Designing a minibinder against a DUF1805 domain-containing protein from Paenibacillus

A lone tyrosine was the only aromatic residue in the binding site of this DUF1805 domain-containing protein from Paenibacillus. It stood on strands rich in methionine and other hydrophobic residues, bordered by loops and a helical stretch. All structures and outcomes described here came from computation, and none was tested by experiment.

Target sequence: MMQMVPYILDNGKTVIGVEVKLPKTTLLVWMTDKGYIMCGALDVELLNRDLAERGILAGRAVGVRTLEQLMEAPLESVTTHAEQIGIHVGMSGKDALLLLS

Starting binder, 86 residues: DKNMEYIFENYGFSKNMRKIFRKIDETLEELEETDDDDEREEIFKDLASFLKDEYGDDSDIFESFAYPIFKDYGMDDDEIYELLFQ

The predicted pose of the binder on its target:
């Protein structure tokens, strides 16, 4: 089952959350026009290695079970291009979304 | 789904993104309606083929959705990689 949720950031911009409940896990994403943050299912190494020329702006947080947790959790890994715009490991999902919005 | 369509209309989704999210939602319903491995494999192939046909300027985010969906329903990493990225 897929659910979508809008969230208004402190800068007034809206990001869209997506929750997918699967048999073994819950898939979580906050998406913007420029990029996204995702739960531990995101393969950041694949994005950096095999899709590097696409300039992908993304990060993942591990151990999250809700969209609210993903919004607040520190990023465990980020794409190379995300680092280039100031998104880094340890940054909260909310702060990363502000840079992406 | 009313939730998804409301979001599409009010938050600036492109035509291609809407089609892809609708296809993912339909795919999830189909996967829930069967326990048969052969039927699931056909459903996986149909989504992967759809994504390749619609792939263009729209983002990699849909491969990032499809990969964990296929994995949660039992496909191994090598099969998923071949299906989505070859």
């Amino acid at each position: 089952m897929m659910q979508m949720v809008p969230y208004i950031l402190d800068n007034g911009k809206t990001v869209i959350g997506v929750e997918v409940k699967l048999p073994k896990t819950t898939l979580l994403v906050w998406m913007t026009d420029k990029g996204y943050i995702m739960c531990g299912a995101l393969d950041v190494e694949l994005l950096n290695r095999d899709l590097a020329e696409r300039g992908i702006l993304a990060g993942r947080a591990v151990g999250v079970r809700t969209l609210e947790q993903l919004m607040e959790a520190p990023l465990e890994s980020v794409t190379t291009h995300a680092e280039q715009i100031g998104i880094h490991v340890g940054m909260s999902g909310k702060d990363a979304l502000l840079l992406l919005s | 789904d009313k939730n998804m369509e409301y979001i599409f209309e009010n938050y600036g989704f492109s035509k291609n993104m809407r089609k892809i999210f609708r296809k993912i939602d339909e795919t999830l319903e189909e996967l829930e309606e069967t326990d048969d491995d052969d039927e699931r494999e056909e459903i996986f192939k149909d989504l992967a083929s759809f994504l390749k046909d619609e792939y263009g300027d729209d983002s990699d985010i849909f491969e990032s959705f499809a990969y964990p969906i296929f994995k949660d329903y039992g496909m191994d990493d090598d099969e998923i990689y071949e299906l989505l990225f070859q």

In the starting model, binder Ser64 hydrogen-bonded to that tyrosine, target Tyr36. Binder helices 1, 2 and 4 covered the target's strands, and helix 4 also reached the target loop from Leu22 to Thr25. Binder helix 5 lay against target Leu46, Asp50 and Leu51.

1. N3W+F85E gave a much poorer predicted binder than the starting design. In helix 1, binder Asn3 had hydrogen-bonded to the backbone of target Met4, a residue the tryptophan only grazed. In helix 5, binder Phe85 had covered target Leu46 and Leu51, whereas glutamate, a poor match for leucines, found no lasting partner. Either loss could have contributed, as could the broken salt bridge between binder Glu63 and target Arg54.

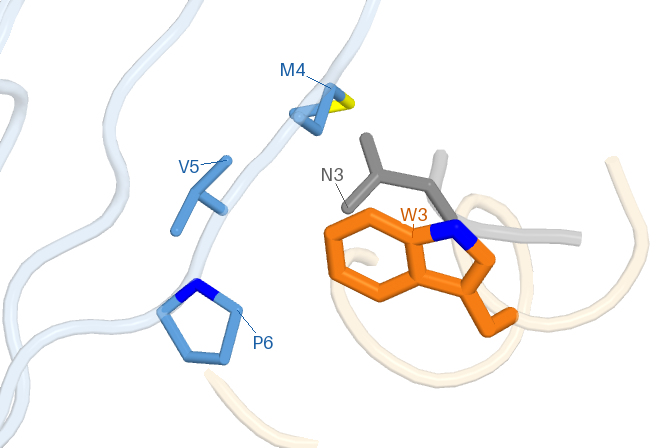
N3W near target Met4, Val5 and Pro6, with the old binder laid onto the new pose, the old side chain gray, the new one orange and target residues blue. Each close-up shows one of several predicted models, with close polar atoms joined by dashes; the description keeps to bonds found in a majority of the models.

2. N3Q+D25M came out far behind the starting design in the prediction. Binder Asn3 had bonded to the backbone of target Met4, and binder Asp25 in helix 2 had rested on target Met2. The altered binder could not be placed reliably, so there were no new contacts to explain the result.

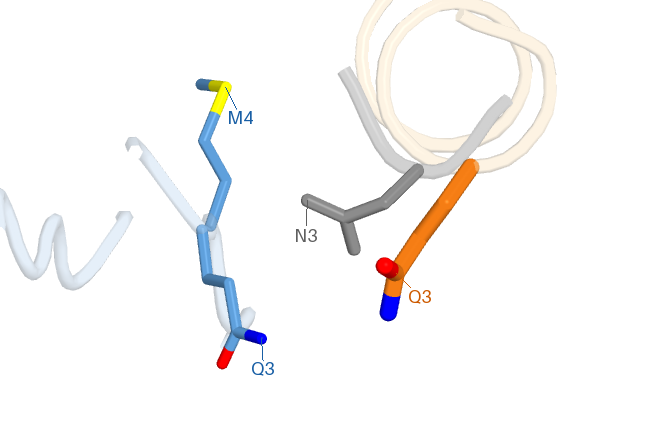
N3Q beside target Gln3 and Met4.

3. With N3D+Y11E, the design was a far poorer predicted binder than the start. Aspartate lacks the hydrogen-bond donor of asparagine, which may be why binder position 3 let go of target Met4. The binder's loop residue Tyr11 had spanned target Pro6, Thr14 and Ile16. Glutamate hydrogen-bonded to the threonine but no longer touched the two hydrophobic residues.

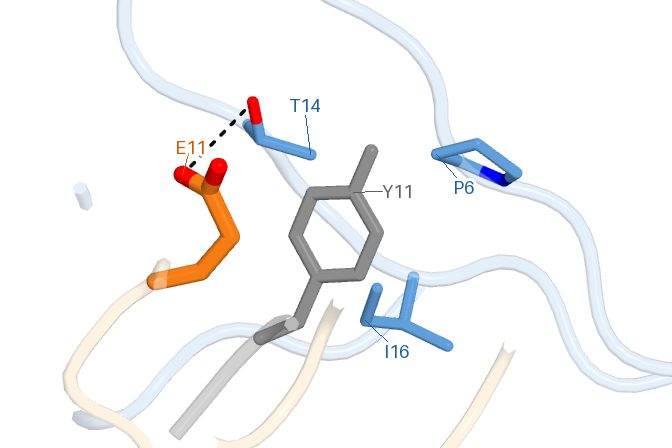
Y11E with target Pro6, Thr14 and Ile16.

4. The prediction put L28Q+F85V far behind the starting design. Binder Leu28 in helix 2 had sat against target Val20, and binder Phe85 against target Leu46 and Leu51. One change added polarity and the other removed bulk, so both may have weakened hydrophobic packing, but the new arrangement was too uncertain to show this.

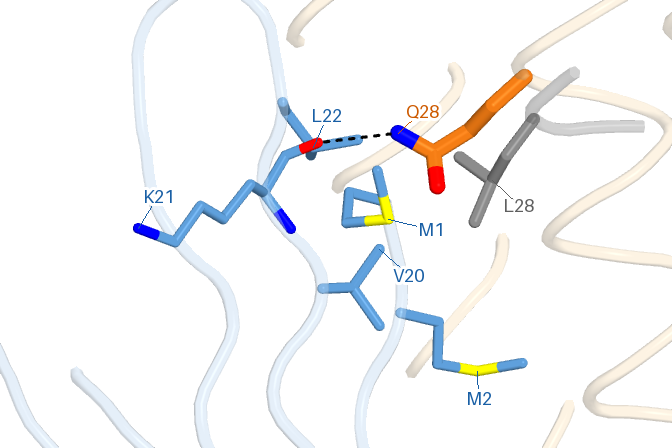
L28Q near target Met2, Val20 and Leu22.

5. D25F+D72W was a much poorer predicted binder than the start. Phenylalanine at binder position 25 kept the contact with target Met2. In helix 4, binder Asp72 had hydrogen-bonded to the backbone of target Lys24 and Thr25, a role well suited to a carboxylate. Tryptophan lay along that loop without those bonds, and binder Ile69 and Tyr73 lost target Leu22 and Pro23, suggesting that the large ring crowded its neighbours.

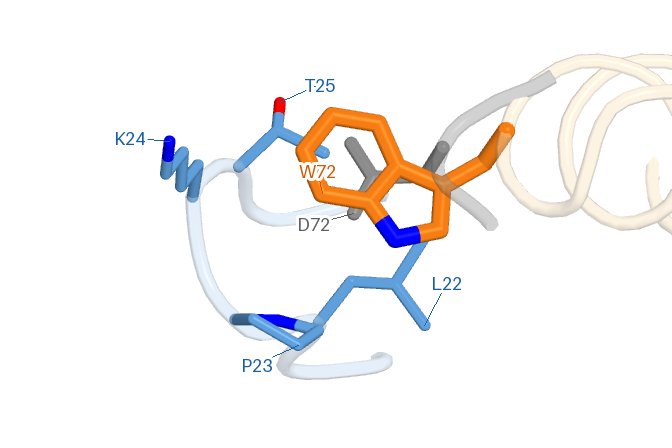
D72W at the target loop from Leu22 to Thr25.

6. E63D+D72W fell far behind the starting design in the prediction. The shorter acid at binder position 63, in helix 4, preserved the salt bridge to target Arg54. Binder Trp72 again lacked the backbone bonds, and binder Ile69 and Tyr73 again left the target loop. The repetition pointed toward the tryptophan, although it was not tested alone.

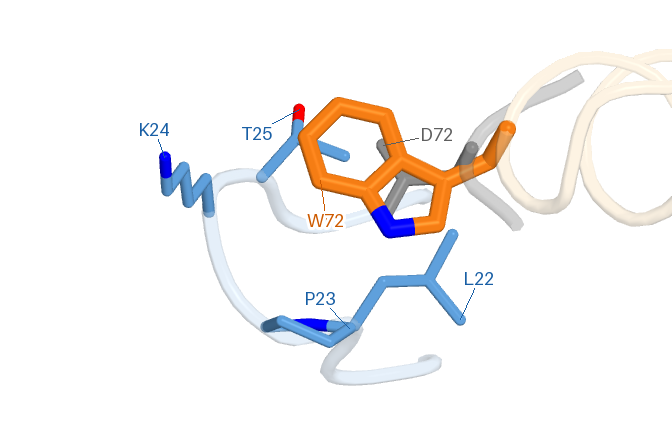
D72W beside target Leu22, Pro23, Lys24 and Thr25.

7. I7S+I69V produced a far poorer predicted binder than the start. Binder Ile7 in helix 1 had nestled among target Met4, Pro6 and Ile16, while binder Ile69 in helix 4 had touched target Leu22. Smaller side chains plausibly left these hydrophobic surfaces underfilled, though no dependable model of the complex emerged.

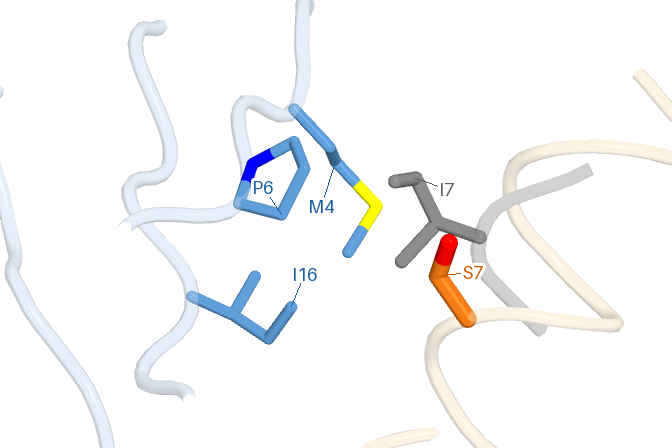
I7S with target Met4, Pro6 and Ile16.

8. I24L+P68A came out ahead of the start in the prediction, and both changes were carried forward. In helix 2, binder Ile24 had only brushed target Met2, whereas leucine settled against it. In helix 4, binder Pro68 had touched target Leu27 and Ala41, and alanine kept only the former. Binder Asp72 gained a hydrogen bond to target Thr25, while binder Phe65 lost target Val20. Leucine's shape may have fitted better, or removing a proline may have relaxed the helix.

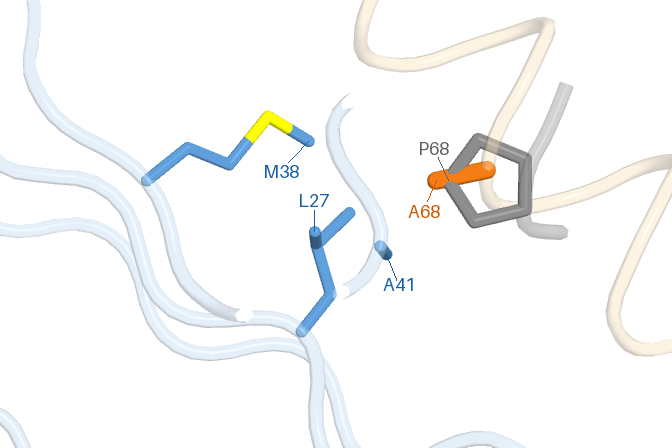
P68A near target Leu27, Met38 and Ala41.

9. S59T+D60R came out about level with design 8, the best design so far, and was not kept. Both changes lay in a binder loop, where position 59 had no lasting target contact before or after. Binder Arg60 retained the aspartate's contact with target Ile56 and added one with target Arg54, bringing two positive charges together. Extra packing and repulsion may have offset each other.

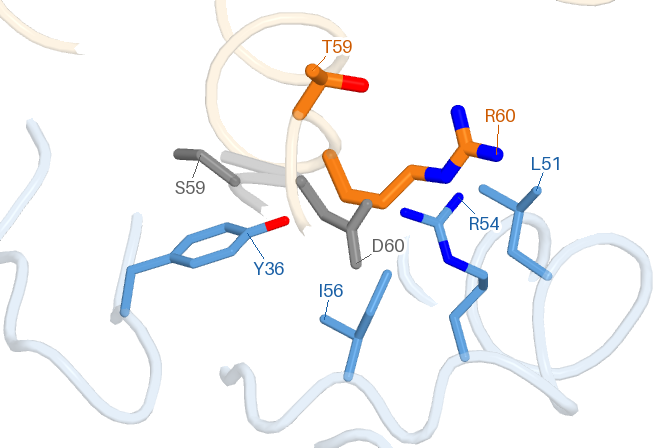
S59T+D60R with target Tyr36, Leu51, Arg54 and Ile56.

10. F13E+D72W made a much poorer predicted binder than design 8. The binder's loop residue Phe13 had leaned on target Ile16, and glutamate held no steady contact there. Binder Trp72 once more gave up the hydrogen bonds to the target loop, along with the neighbouring contacts of binder Ile69 and Tyr73. New packing elsewhere, including binder Met17 on target Met31, apparently did not compensate.

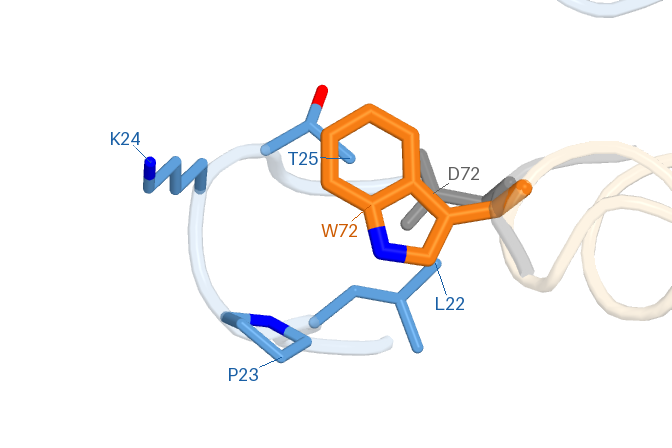
D72W against target residues Leu22 through Thr25.

11. I61P+F65L was a better predicted binder than design 8 and became the best design so far. Binder Ile61 had touched target Met31 and Tyr36, and proline kept both while adding target Val29. Binder Leu65 held target Leu27 and Val29, giving up the phenylalanine's contact with target Val18. Proline often suits the first turn of a helix, so it may have fitted here at the start of helix 4, but its share could not be separated from that of the leucine.

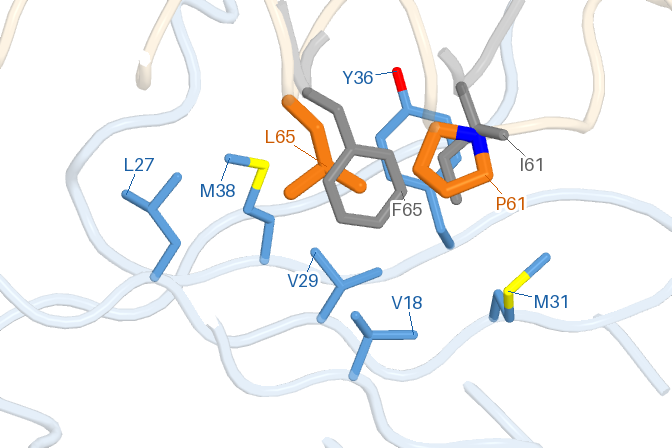
I61P+F65L over target Val18, Leu27, Val29, Met31 and Tyr36.

12. D72E+D77K came out behind design 11 in the prediction. The longer acid at binder position 72 kept the backbone bond to target Lys24 but lost the one to target Thr25. Binder position 77, in helix 5, had no regular target contact with either charge. Elsewhere, binder Tyr55 lost the hydrogen bond and packing it had made with target Arg54, so the cost may have arisen at more than one place.

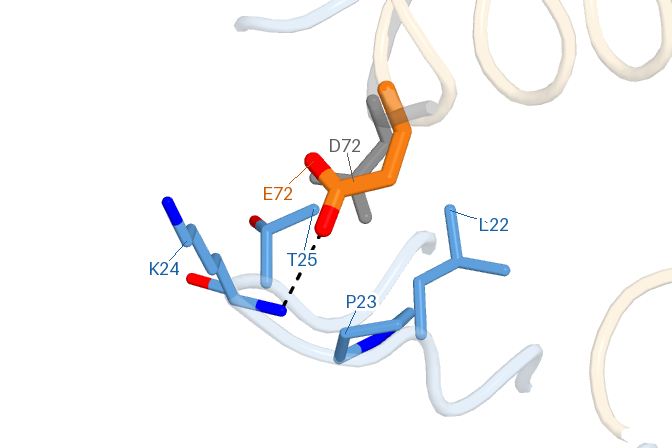
D72E beside target Leu22, Pro23, Lys24 and Thr25.

13. M4V+D60A yielded a poorer predicted binder than design 11. Valine at binder position 4, in helix 1, still touched target Met4. Binder Asp60 had only skimmed target Met31 and Tyr36, while alanine rested on target Ile56. These contacts did not explain the decline. Indirect losses may have mattered, since binder Tyr11, Phe13 and Tyr55 lost interactions with target Ile16, Met4 and Arg54, respectively.

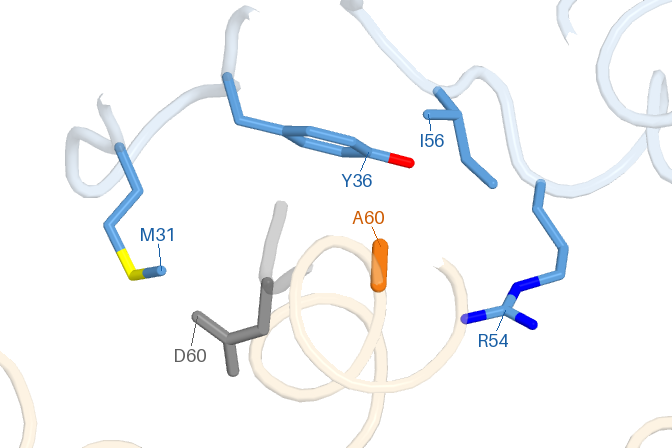
D60A near target Met31, Tyr36, Arg54 and Ile56.

14. The prediction placed D72E+Y81F behind design 11. This time binder Glu72 kept both backbone bonds to the target loop, and binder Phe81 in helix 5 lay on target Leu46 and Asp50 as the tyrosine had. Neither changed position offered a clear cause. Farther off, binder Tyr55 parted from target Arg54, and binder Asp25 from target Met2.

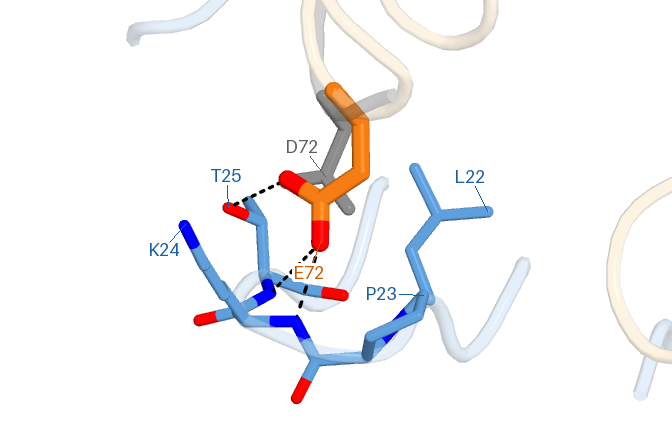
D72E at the target loop spanning Leu22 to Thr25.

15. F13M+L65E was a far poorer predicted binder than design 11. Methionine at binder position 13 preserved the contacts with target Met4 and Ile16. Glutamate at binder position 65 kept target Val29 but lost target Leu27, and burying a charge against these hydrophobic strands was probably costly. Binder Tyr55 and Asp58 also lost their packing against target Arg54.

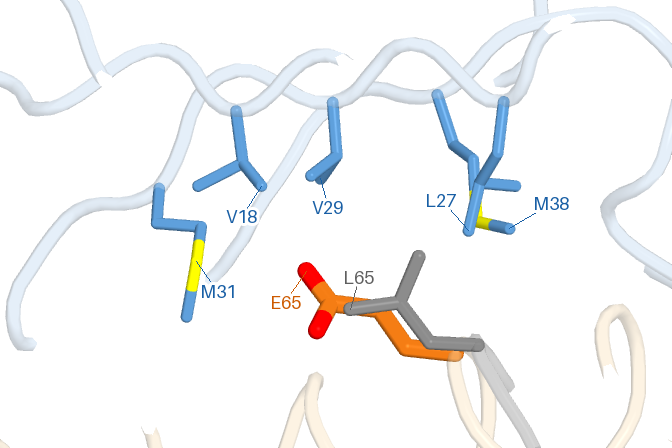
L65E with target Val18, Leu27, Val29 and Met31.

16. L65H+D72E landed far behind design 11 in the prediction. Histidine at binder position 65 touched target Val29 but not target Leu27, while binder Glu72 retained both backbone bonds. Packing around target Arg54 was again lost. Because the earlier designs with D72E had fallen less far, the polar ring at position 65 was the likelier source of the extra cost.

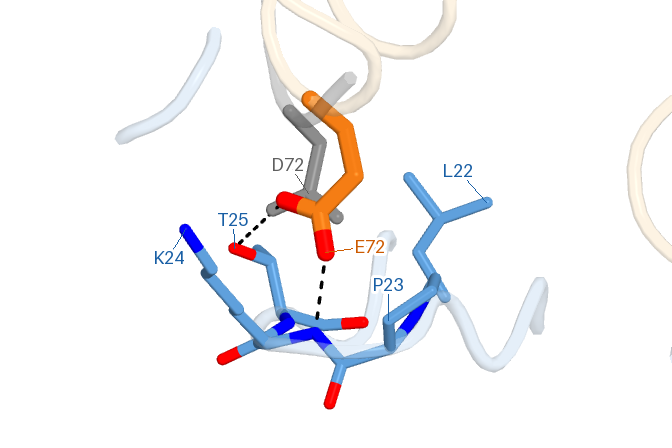
D72E alongside target Leu22, Pro23, Lys24 and Thr25.

17. With D58Q+A68M, the design was a poorer predicted binder than design 11. The binder's loop residue Asp58 had formed a salt bridge with target Arg54, which glutamine replaced with hydrogen bonds involving the backbone. Binder Met68 kept target Leu27 and reached target Ala41, but binder Tyr81 lost target Leu46 and binder Tyr55 lost target Arg54. Together with design 8, this suggested that a small side chain suited position 68.

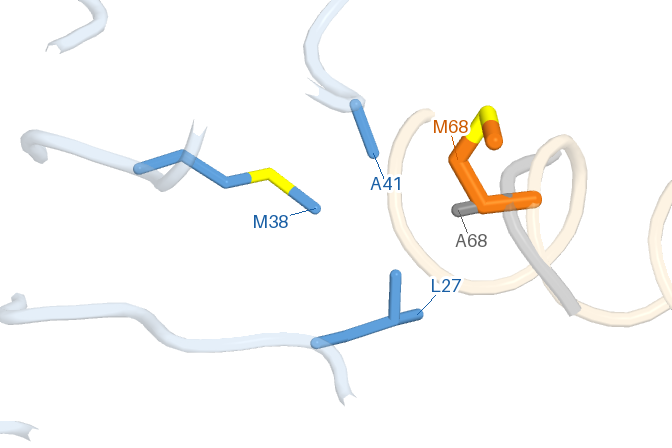
A68M near target Leu27, Met38 and Ala41.

18. D58H+D60Q was about as good a predicted binder as design 11, which stayed in place. Binder His58 traded the salt bridge for packing on target Arg54 and Ile56. Binder position 60, previously in only glancing contact, now hydrogen-bonded to the backbone of target Thr32. Binder Tyr55 lost target Arg54 here too, so that loss did not always accompany a poorer outcome.

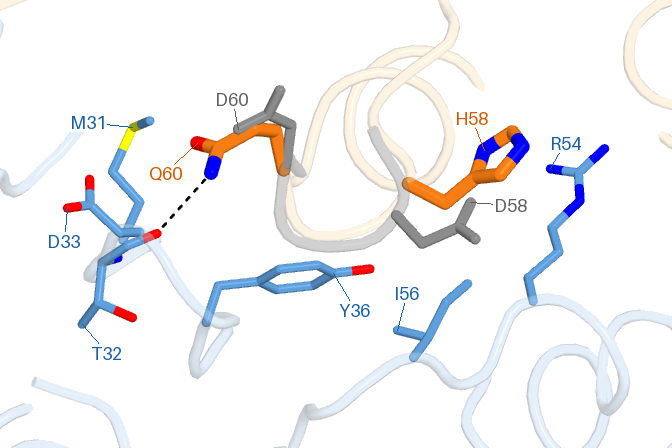
D58H+D60Q with target Thr32, Tyr36, Arg54 and Ile56.

The best design overall was design 11, which carried I24L+I61P+F65L+P68A. It was a better predicted binder than the start, and its interface was modelled with confidence.

Final binder sequence: DKNMEYIFENYGFSKNMRKIFRKLDETLEELEETDDDDEREEIFKDLASFLKDEYGDDSDPFESLAYAIFKDYGMDDDEIYELLFQ

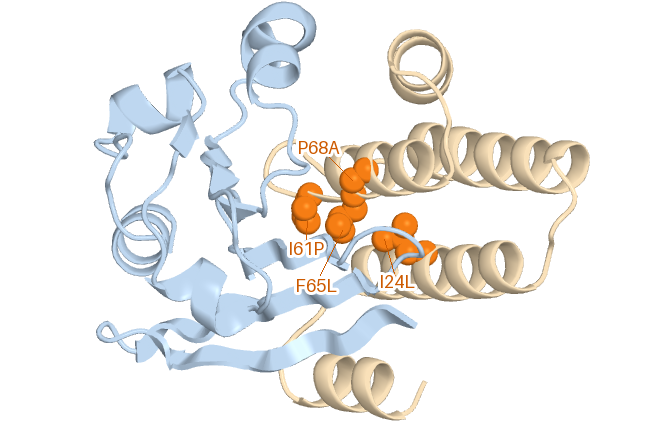
The whole final complex, with the target pale blue, the binder pale orange and the side chains that differ from the start as orange spheres.

Because the changes came in pairs, preferences at single positions remained inferences. Above all, the predictions favored hydrophobic cover for the target's strands. Binder Ile7, Tyr11 and Phe13 shared the patch around target Met4, Pro6 and Ile16, while binder Phe21 and Leu28 covered target Met2, Val18, Val20 and Met31. Binder Tyr81 and Phe85 supplied aromatic rings for the helical patch at target Leu46 and Leu51. The favored pairs of changes gave the binder leucine at 24 with a small alanine at 68, and proline at 61 with a nonpolar leucine at 65.

Around this core, the predictions favored keeping short polar side chains: binder Asn3 for the backbone of target Met4, and binder Asp72 for the backbone of target Lys24 and Thr25. Binder Ser64, never varied, still bonded to target Tyr36, and binder Glu63 paired with target Arg54, while binder positions 58 to 60 tolerated some polar alternatives. The predictions went against designs that replaced binder Asn3, enlarged Asp72 or Ala68, shrank the hydrophobic side chains at 4, 69 or 85, or put polar or charged residues at binder positions 7, 11, 13, 28, 65 or 85.